# Minibinder mutations against Drosophila dynein light chain roadblock

Target, Drosophila dynein light chain roadblock: MSKIYLKAMEDVVQRNTDNTNRITEQAQGFVVSENAGDSLLHTSFDLTTAQSIVKHLHASFLKLAQSCVRDLDTDDKLCFLRVKTRKHEFLVSPEEAFTVTVVL

Starting binder: SEEIKEKVKEVLEELKEKVEEEKEEMDEDELEIAEAVISILEPALEGGEVDKEEVKKVLSIGLVLLVQHKGIKSPVFDELKKILNKLIQ

Computed backbone of the complex, before any changes:
């Protein structure tokens, strides 16, 4: 079911884009989690991979980055986290009730 | 349930209103994503029962595509995140 909705959204974007910019850099996958309890909401990865991303990225590394921002300025808030490695790029958007990660 | 349908209807009306207000200022891909979310969810509301978890997944896909395309500085992203925040609460 989740793949059907993702494909439907991607198909609409594809039909109206006539070149290879963003589409050729399509995500390897995504993970969306609910912040309360760090529970998985939706993912394109297998469950083991998705749970690893939630555990290590959403529940651990992201919280450290948020703490760092707060410690530098208590009136500030982390809006977006980008982690680029040799093999991947993680685009992390933490929101009030949920967190989105896109892996490129 | 009828409660979930009403929440989703309110959400779709807010998104449609935002699109109408800002469509000439929206980038083509933002507009396509917003219209895709509307076109998928609106018939679902008229066709029968609406599953809250399925609505959350559609919104998640929209947000994912916007993160991939524009990061978090999209007016469409702002509307979709408000909606998903409300549904999770």
């Amino acid at each position: 079911m989740s793949k059907i909705y993702l494909k439907a959204m991607e198909d609409v974007v594809q039909r109206n884009t006539d070149n290879t910019n963003r589409i050729t850099e399509q995500a390897q996958g995504f993970v969306v989690s609910e912040n309360a309890g760090d529970s998985l909401l939706h993912t394109s990865f297998d469950l083991t991979t998705a749970q690893s991303i939630v555990k290590h990225l959403h529940a651990s590394f992201l919280k450290l980055a948020q703490s760092c921002v707060r410690d530098l300025d208590t009136d500030d808030k982390l809006c977006f986290l980008r982690v680029k490695t040799r093999k991947h790029e993680f685009l992390v958007s933490p929101e009030e009730a949920f967190t989105v990660t896109v892996v490129l | 349930s009828e409660e979930i349908k009403e929440k989703v209807k309110e959400v779709l009306e807010e998104l449609k209103e935002k699109v109408e207000e800002e469509k000439e200022e929206m980038d083509e891909d933002e507009l396509e994503i917003a219209e895709a979310v509307i076109s998928i969810l609106e018939p679902a509301l008229e066709g029968g029962e609406v599953d809250k978890e399925e609505v959350k997944k559609v919104l998640s896909i929209g947000l994912v595509l916007l993160v991939q395309h524009k990061g978090i500085k999209s007016p469409v992203f702002d509307e979709l995140k408000k909606i998903l925040n409300k549904l999770i609460q």

All structures and binding outcomes here are computed predictions, not experimental measurements.

1. Following I40A/G48E/F77M/N85S, predicted binding is greatly reduced, so the starting binder remains the template, the best design so far. Binder I40 lies against target Y5, A8 and M9, whereas alanine reaches only M9. F77M gives up contact with target E95, N85S loses a hydrogen bond to the target's A97 backbone, and position 48 has no steady contact either way. The losses may add up, but their shares cannot be separated.

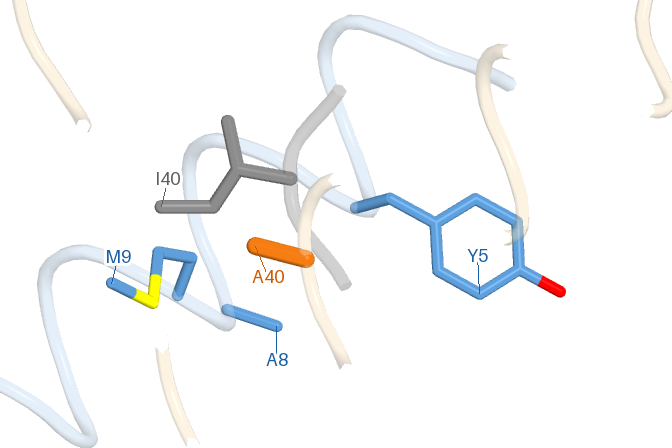
I40A beside target Y5, A8 and M9, with the old side chain gray, the new one orange and target residues blue. Throughout, dashed lines are the polar contacts of just the one model drawn; the discussion ignores those that don't recur across predictions.

2. With E32Q/I61K/L63F/L84Y introduced, predicted affinity falls sharply, and the mutant cannot be placed reliably on the target. In the template, I61 meets target M9 and H42, L63 and L84 both meet target F98, and E32 grazes target N16. A charge or larger rings may fit these largely nonpolar contacts poorly.

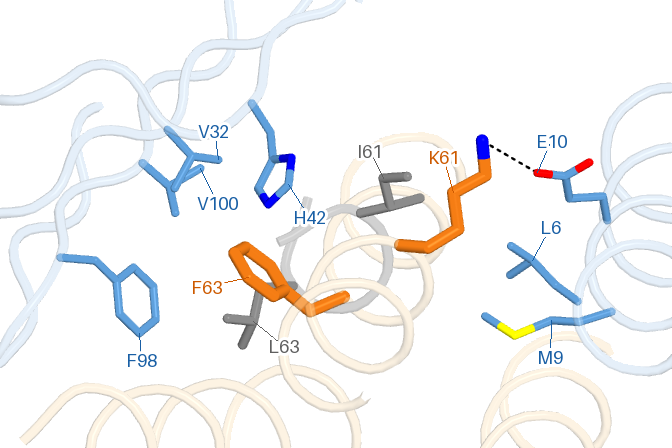
I61K and L63F near target M9, H42 and F98.

3. Predicted affinity after E54V/S60L is much reduced, with no dependable model of the complex. Template E54 only brushes target Y5, while S60 sits against target V32. Leucine may be too large for that spot, though E54V could also contribute.

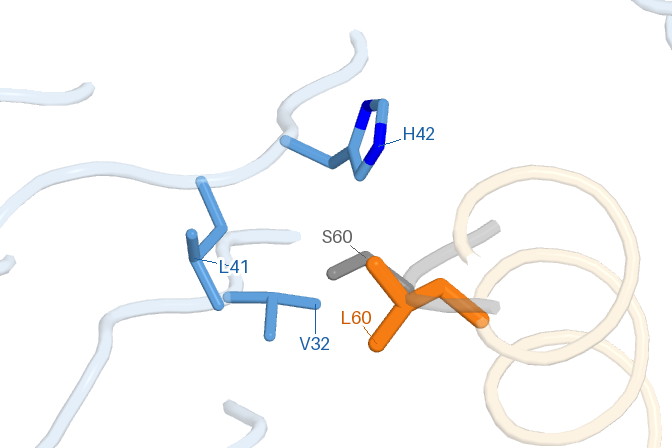
S60L with target V32, L41 and H42.

4. The model suggests that A44L leaves affinity lower than before. Leucine reaches target Y5, where alanine has no steady contact, and binder Q68 gains target V102, but binder K57 loses target H42. The added contacts may come at the expense of fit elsewhere, and the template keeps A44.

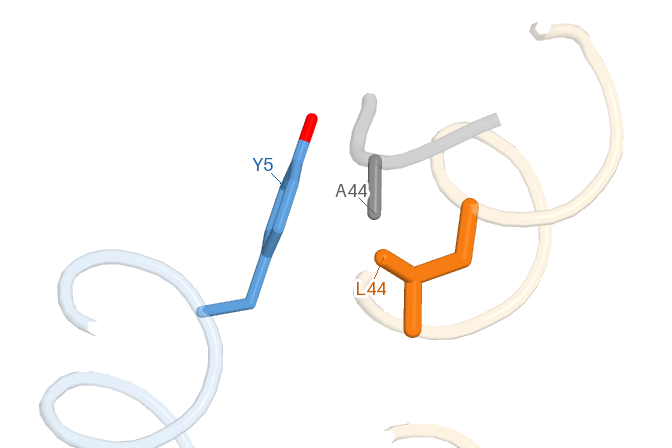
A44L beside target Y5.

5. Scoring S60A suggests better binding, and this mutant becomes the template. Both side chains rest against target V32. Alanine stays small and sheds the hydroxyl, which probably suits this nonpolar neighbor better.

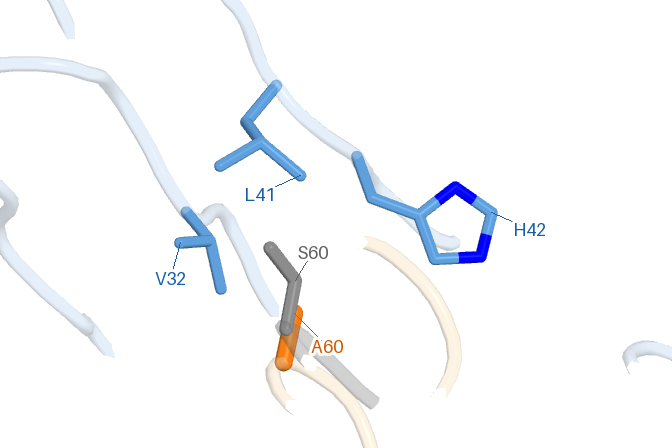
S60A with target V32, L41 and H42.

6. S39E/K56I is predicted to give a far poorer binder than the template, and its placement is uncertain. Template S39 has no steady target contact, while K56 forms a salt bridge with target E34 and leans on target L41. Isoleucine cannot keep that bridge, but the pair does not show which mutation is responsible.

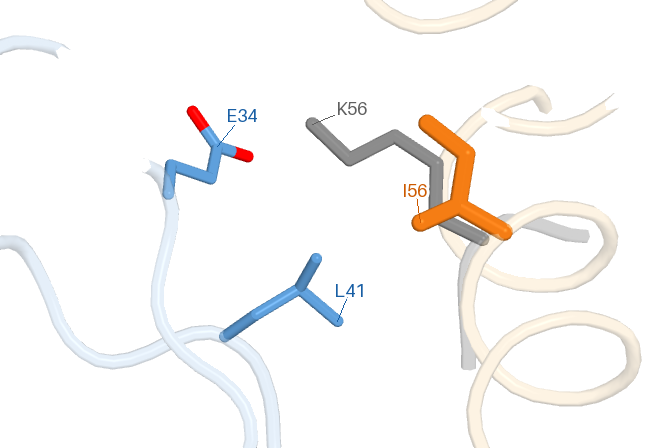
K56I laid onto the template's pose, near target E34 and L41.

7. Following V64A, predicted binding is essentially unaltered. Valine touches target F30 and V102, alanine keeps only F30, and binder V58 loses target Y5. The full bulk of valine seems dispensable here, but the template retains it.

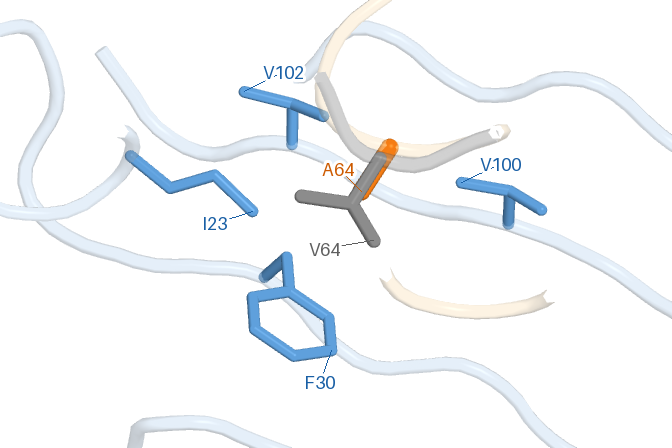
V64A near target F30 and V102, with the template laid onto the mutant's pose.

8. With D51L/I88V introduced, predicted affinity falls steeply, and no reliable binding mode emerges. Template D51 only grazes target M1, whereas I88 nestles against target E34, A97 and F98. Shortening I88 may loosen that packing, although the loop substitution at 51 could also matter.

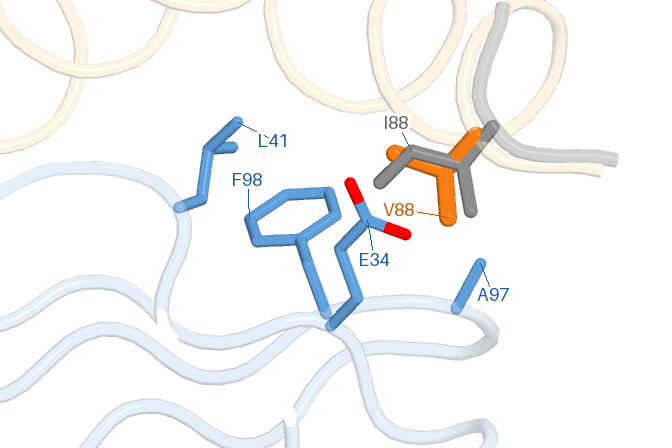
I88V with target E34, L41, A97 and F98.

9. Predicted affinity after E32N/K56I/I61W/V67M is greatly reduced, and the model cannot settle on a complex. Template I61 contacts target L6, M9 and H42, and V67 fits against target F80, L91 and V102. Larger side chains may crowd both sites. The mutant also removes the salt bridge to target E34 and alters the peripheral binder E32, so the cause remains open.

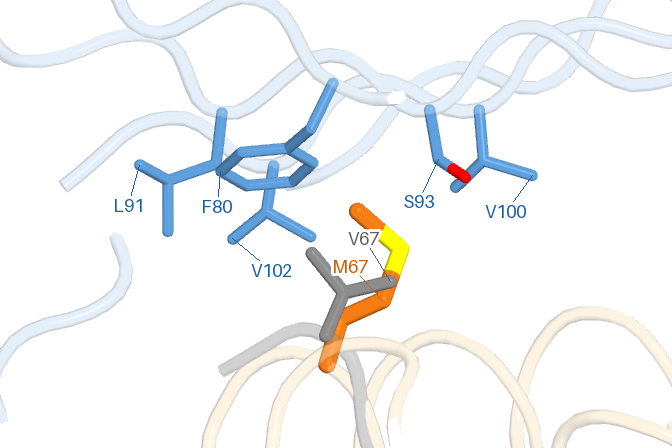
V67M near target F80, L91 and V102.

10. The model suggests that E32D/V50E/A60Y/V64F leaves affinity far lower than before, with no trustworthy placement. Template E32 and V50 have little to do with the target, but A60 meets target V32, and V64 meets target F30 and V102. Aromatic rings plausibly hold binder helix 3 away from these strands.

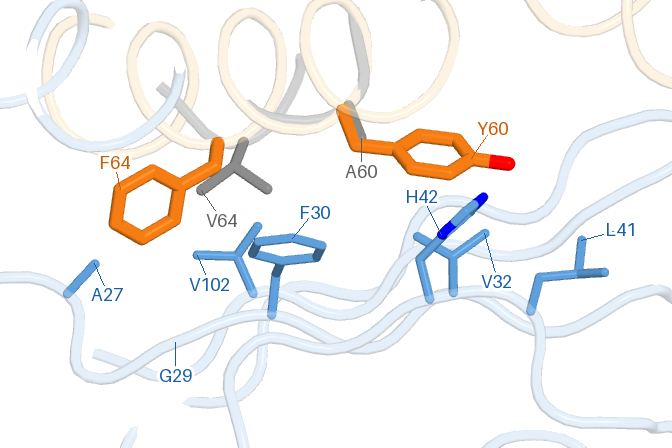
V64F and A60Y near target F30, V32 and V102.

11. Scoring K57D/Q68A suggests much poorer binding, and the bound arrangement is uncertain. Template K57 lies along target L6 and H42, while Q68 skims target I23, A27, V102 and L104. Both side chains shorten and position 57 reverses charge, any of which could contribute.

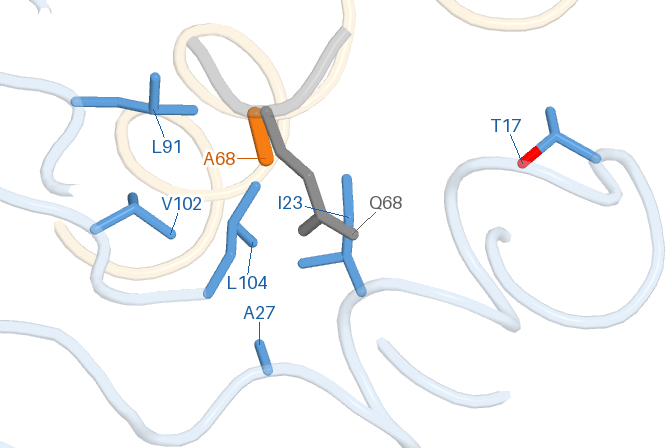
Q68A near target I23, A27, V102 and L104.

12. I61L is predicted to bind on par with the template and is not carried forward. Leucine keeps target M9 and trades target L6 and H42 for E10 and F30. The site appears to tolerate another aliphatic shape of the same size.

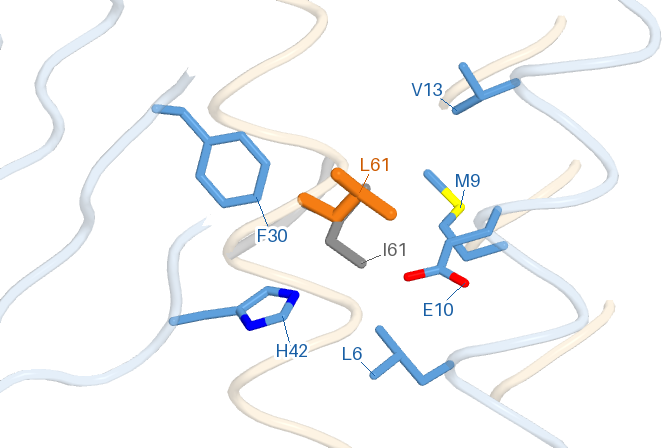
I61L among target L6, M9, E10, F30 and H42.

13. Following D29H/V64I/L65V/L84E, predicted binding is severely reduced, without a reliable complex to inspect. D29H removes a salt bridge to target R22, and L84E puts a charge where leucine meets target F98. V64I and L65V reshape side chains facing target F30 and V102, and target V13, respectively. The charge changes are plausible causes, but neither is tested alone.

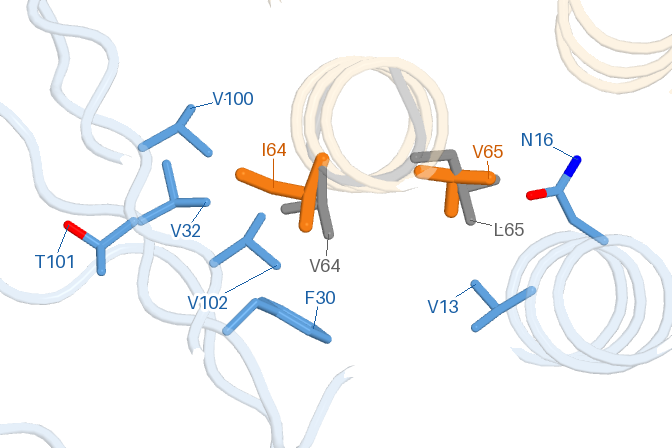
V64I and L65V laid onto the template's pose, near target V13, F30 and V102.

14. With L65N/Q68L introduced, predicted affinity rises, and this mutant becomes the template. The binder shifts: position 65 moves from target V13 to I23, and L68 lightly touches target Q26, A27, V102 and L104. Binder I40 moves from target Y5 and A8 to V12 and R15, binder E54 gains target M9, and binder A36 loses target V12. Leucine may suit its mostly nonpolar surroundings, but the gain could equally reflect the overall repositioning.

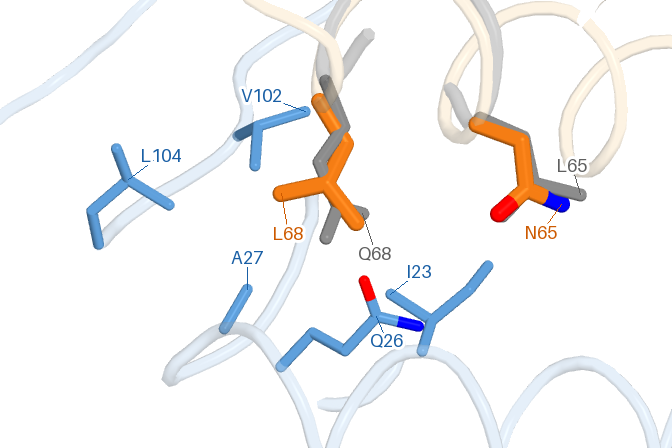
Q68L and L65N near target I23, Q26 and V102, with the earlier binder laid onto the mutant's pose.

15. Predicted affinity after A36G/G47A/K56I/N85S is improved, and all four mutations join the template. G36 now grazes target R15, and A47 brushes target Y5 and A8. I56 keeps target L41 without the salt bridge to E34, and S85 lacks the hydrogen bond to target A97, so neither bond seems essential in this setting. Binder K57 gains target N16, binder I88 loses target E34, and binder E53 no longer sits close to that like-charged residue. Reduced repulsion may help, but no single mutation can be credited.

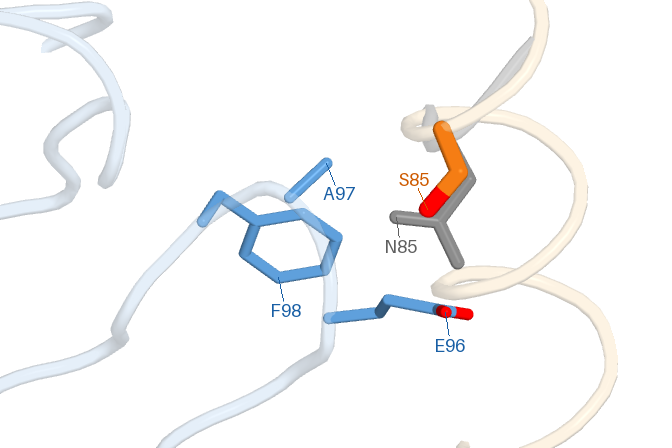
N85S beside target E96, A97 and F98.

16. The model suggests that E54D/F77I/L84Y/I88V leaves affinity far lower than before, with the binder's position unresolved. Template E54 now hydrogen-bonds to target N16 and touches target M9 and V13, which the shorter aspartate may struggle to reach. The other mutations alter helix 4, where F77 meets target E95 and both L84 and I88 meet target F98. Either region could account for the drop.

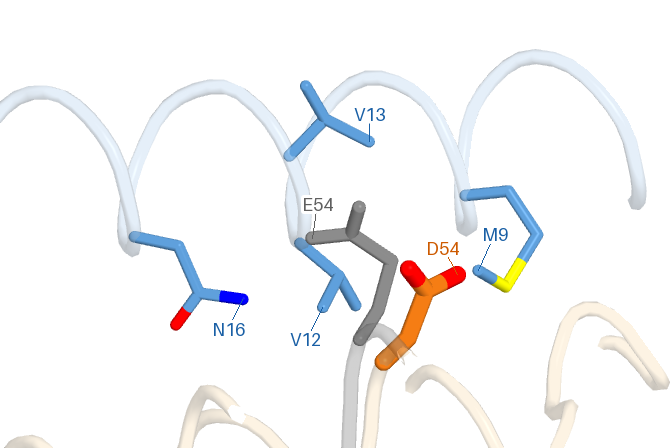
E54D laid onto the template's pose, near target M9, V13 and N16.

17. Scoring L63S suggests far poorer binding, and the template stands. Leucine presses against target F98, whereas serine only skims target F98 and V100. Contacts also rearrange along helix 3, where binder E54 loses its hydrogen bonds to target N16. This single mutation suggests that nonpolar bulk at 63 helps seat the whole helix.

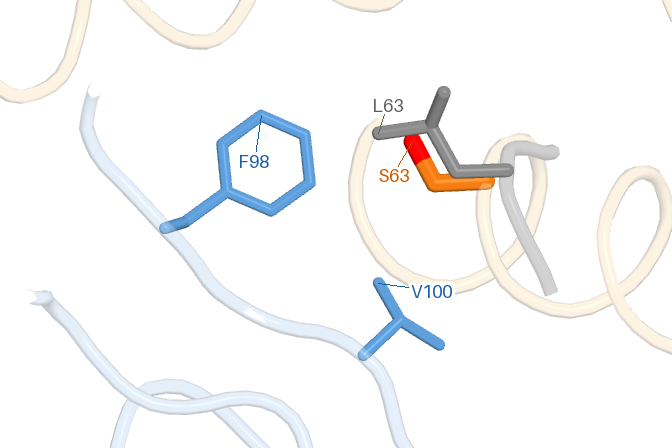
L63S beside target F98 and V100.

The best design overall is mutant 15, which carries A36G/G47A/K56I/S60A/L65N/Q68L/N85S. It is predicted to bind far better than the starting binder, and its interface is modelled with confidence.

Final binder: SEEIKEKVKEVLEELKEKVEEEKEEMDEDELEIAEGVISILEPALEAGEVDKEEVIKVLAIGLVNLVLHKGIKSPVFDELKKILSKLIQ

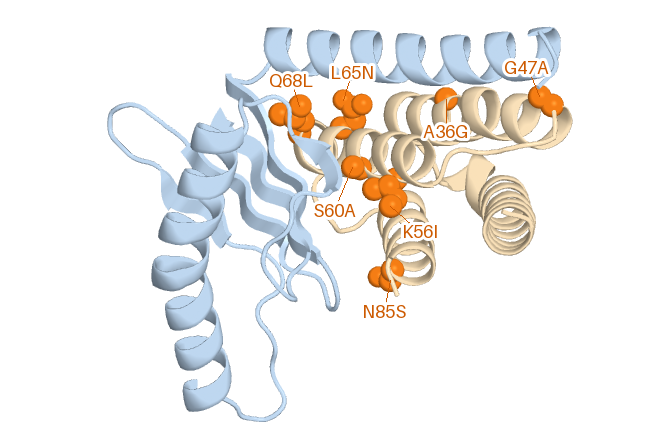
The final complex, with the target pale blue, the binder pale orange and side chains that differ from the start as orange spheres.

The predictions favor a binder that lays a closely fitting nonpolar face of helix 3 across the target's strands. The clearest evidence is for a small nonpolar residue at binder position 60, against target V32, and leucine at 63, against target F98. Binder L84 and I88 also surround F98, and binder V67 meets target F80, L91 and V102, although these positions change only in combinations. Before the shift in pose, position 61 accepts leucine and position 64 accepts alanine. The favored design pairs N65 with L68, and adds polar contacts along the target's helix, with binder S39, E54 and H69 hydrogen-bonding to target R15, N16 and Q26, respectively.

The predictions disfavor serine at binder position 63 and, in the starting pose, leucine at 44. With less certainty, because the evidence comes from combined mutations, they also argue against bulky side chains at 60, aromatic rings at 61, 63, 64 or 84, and charges at 61 or 84.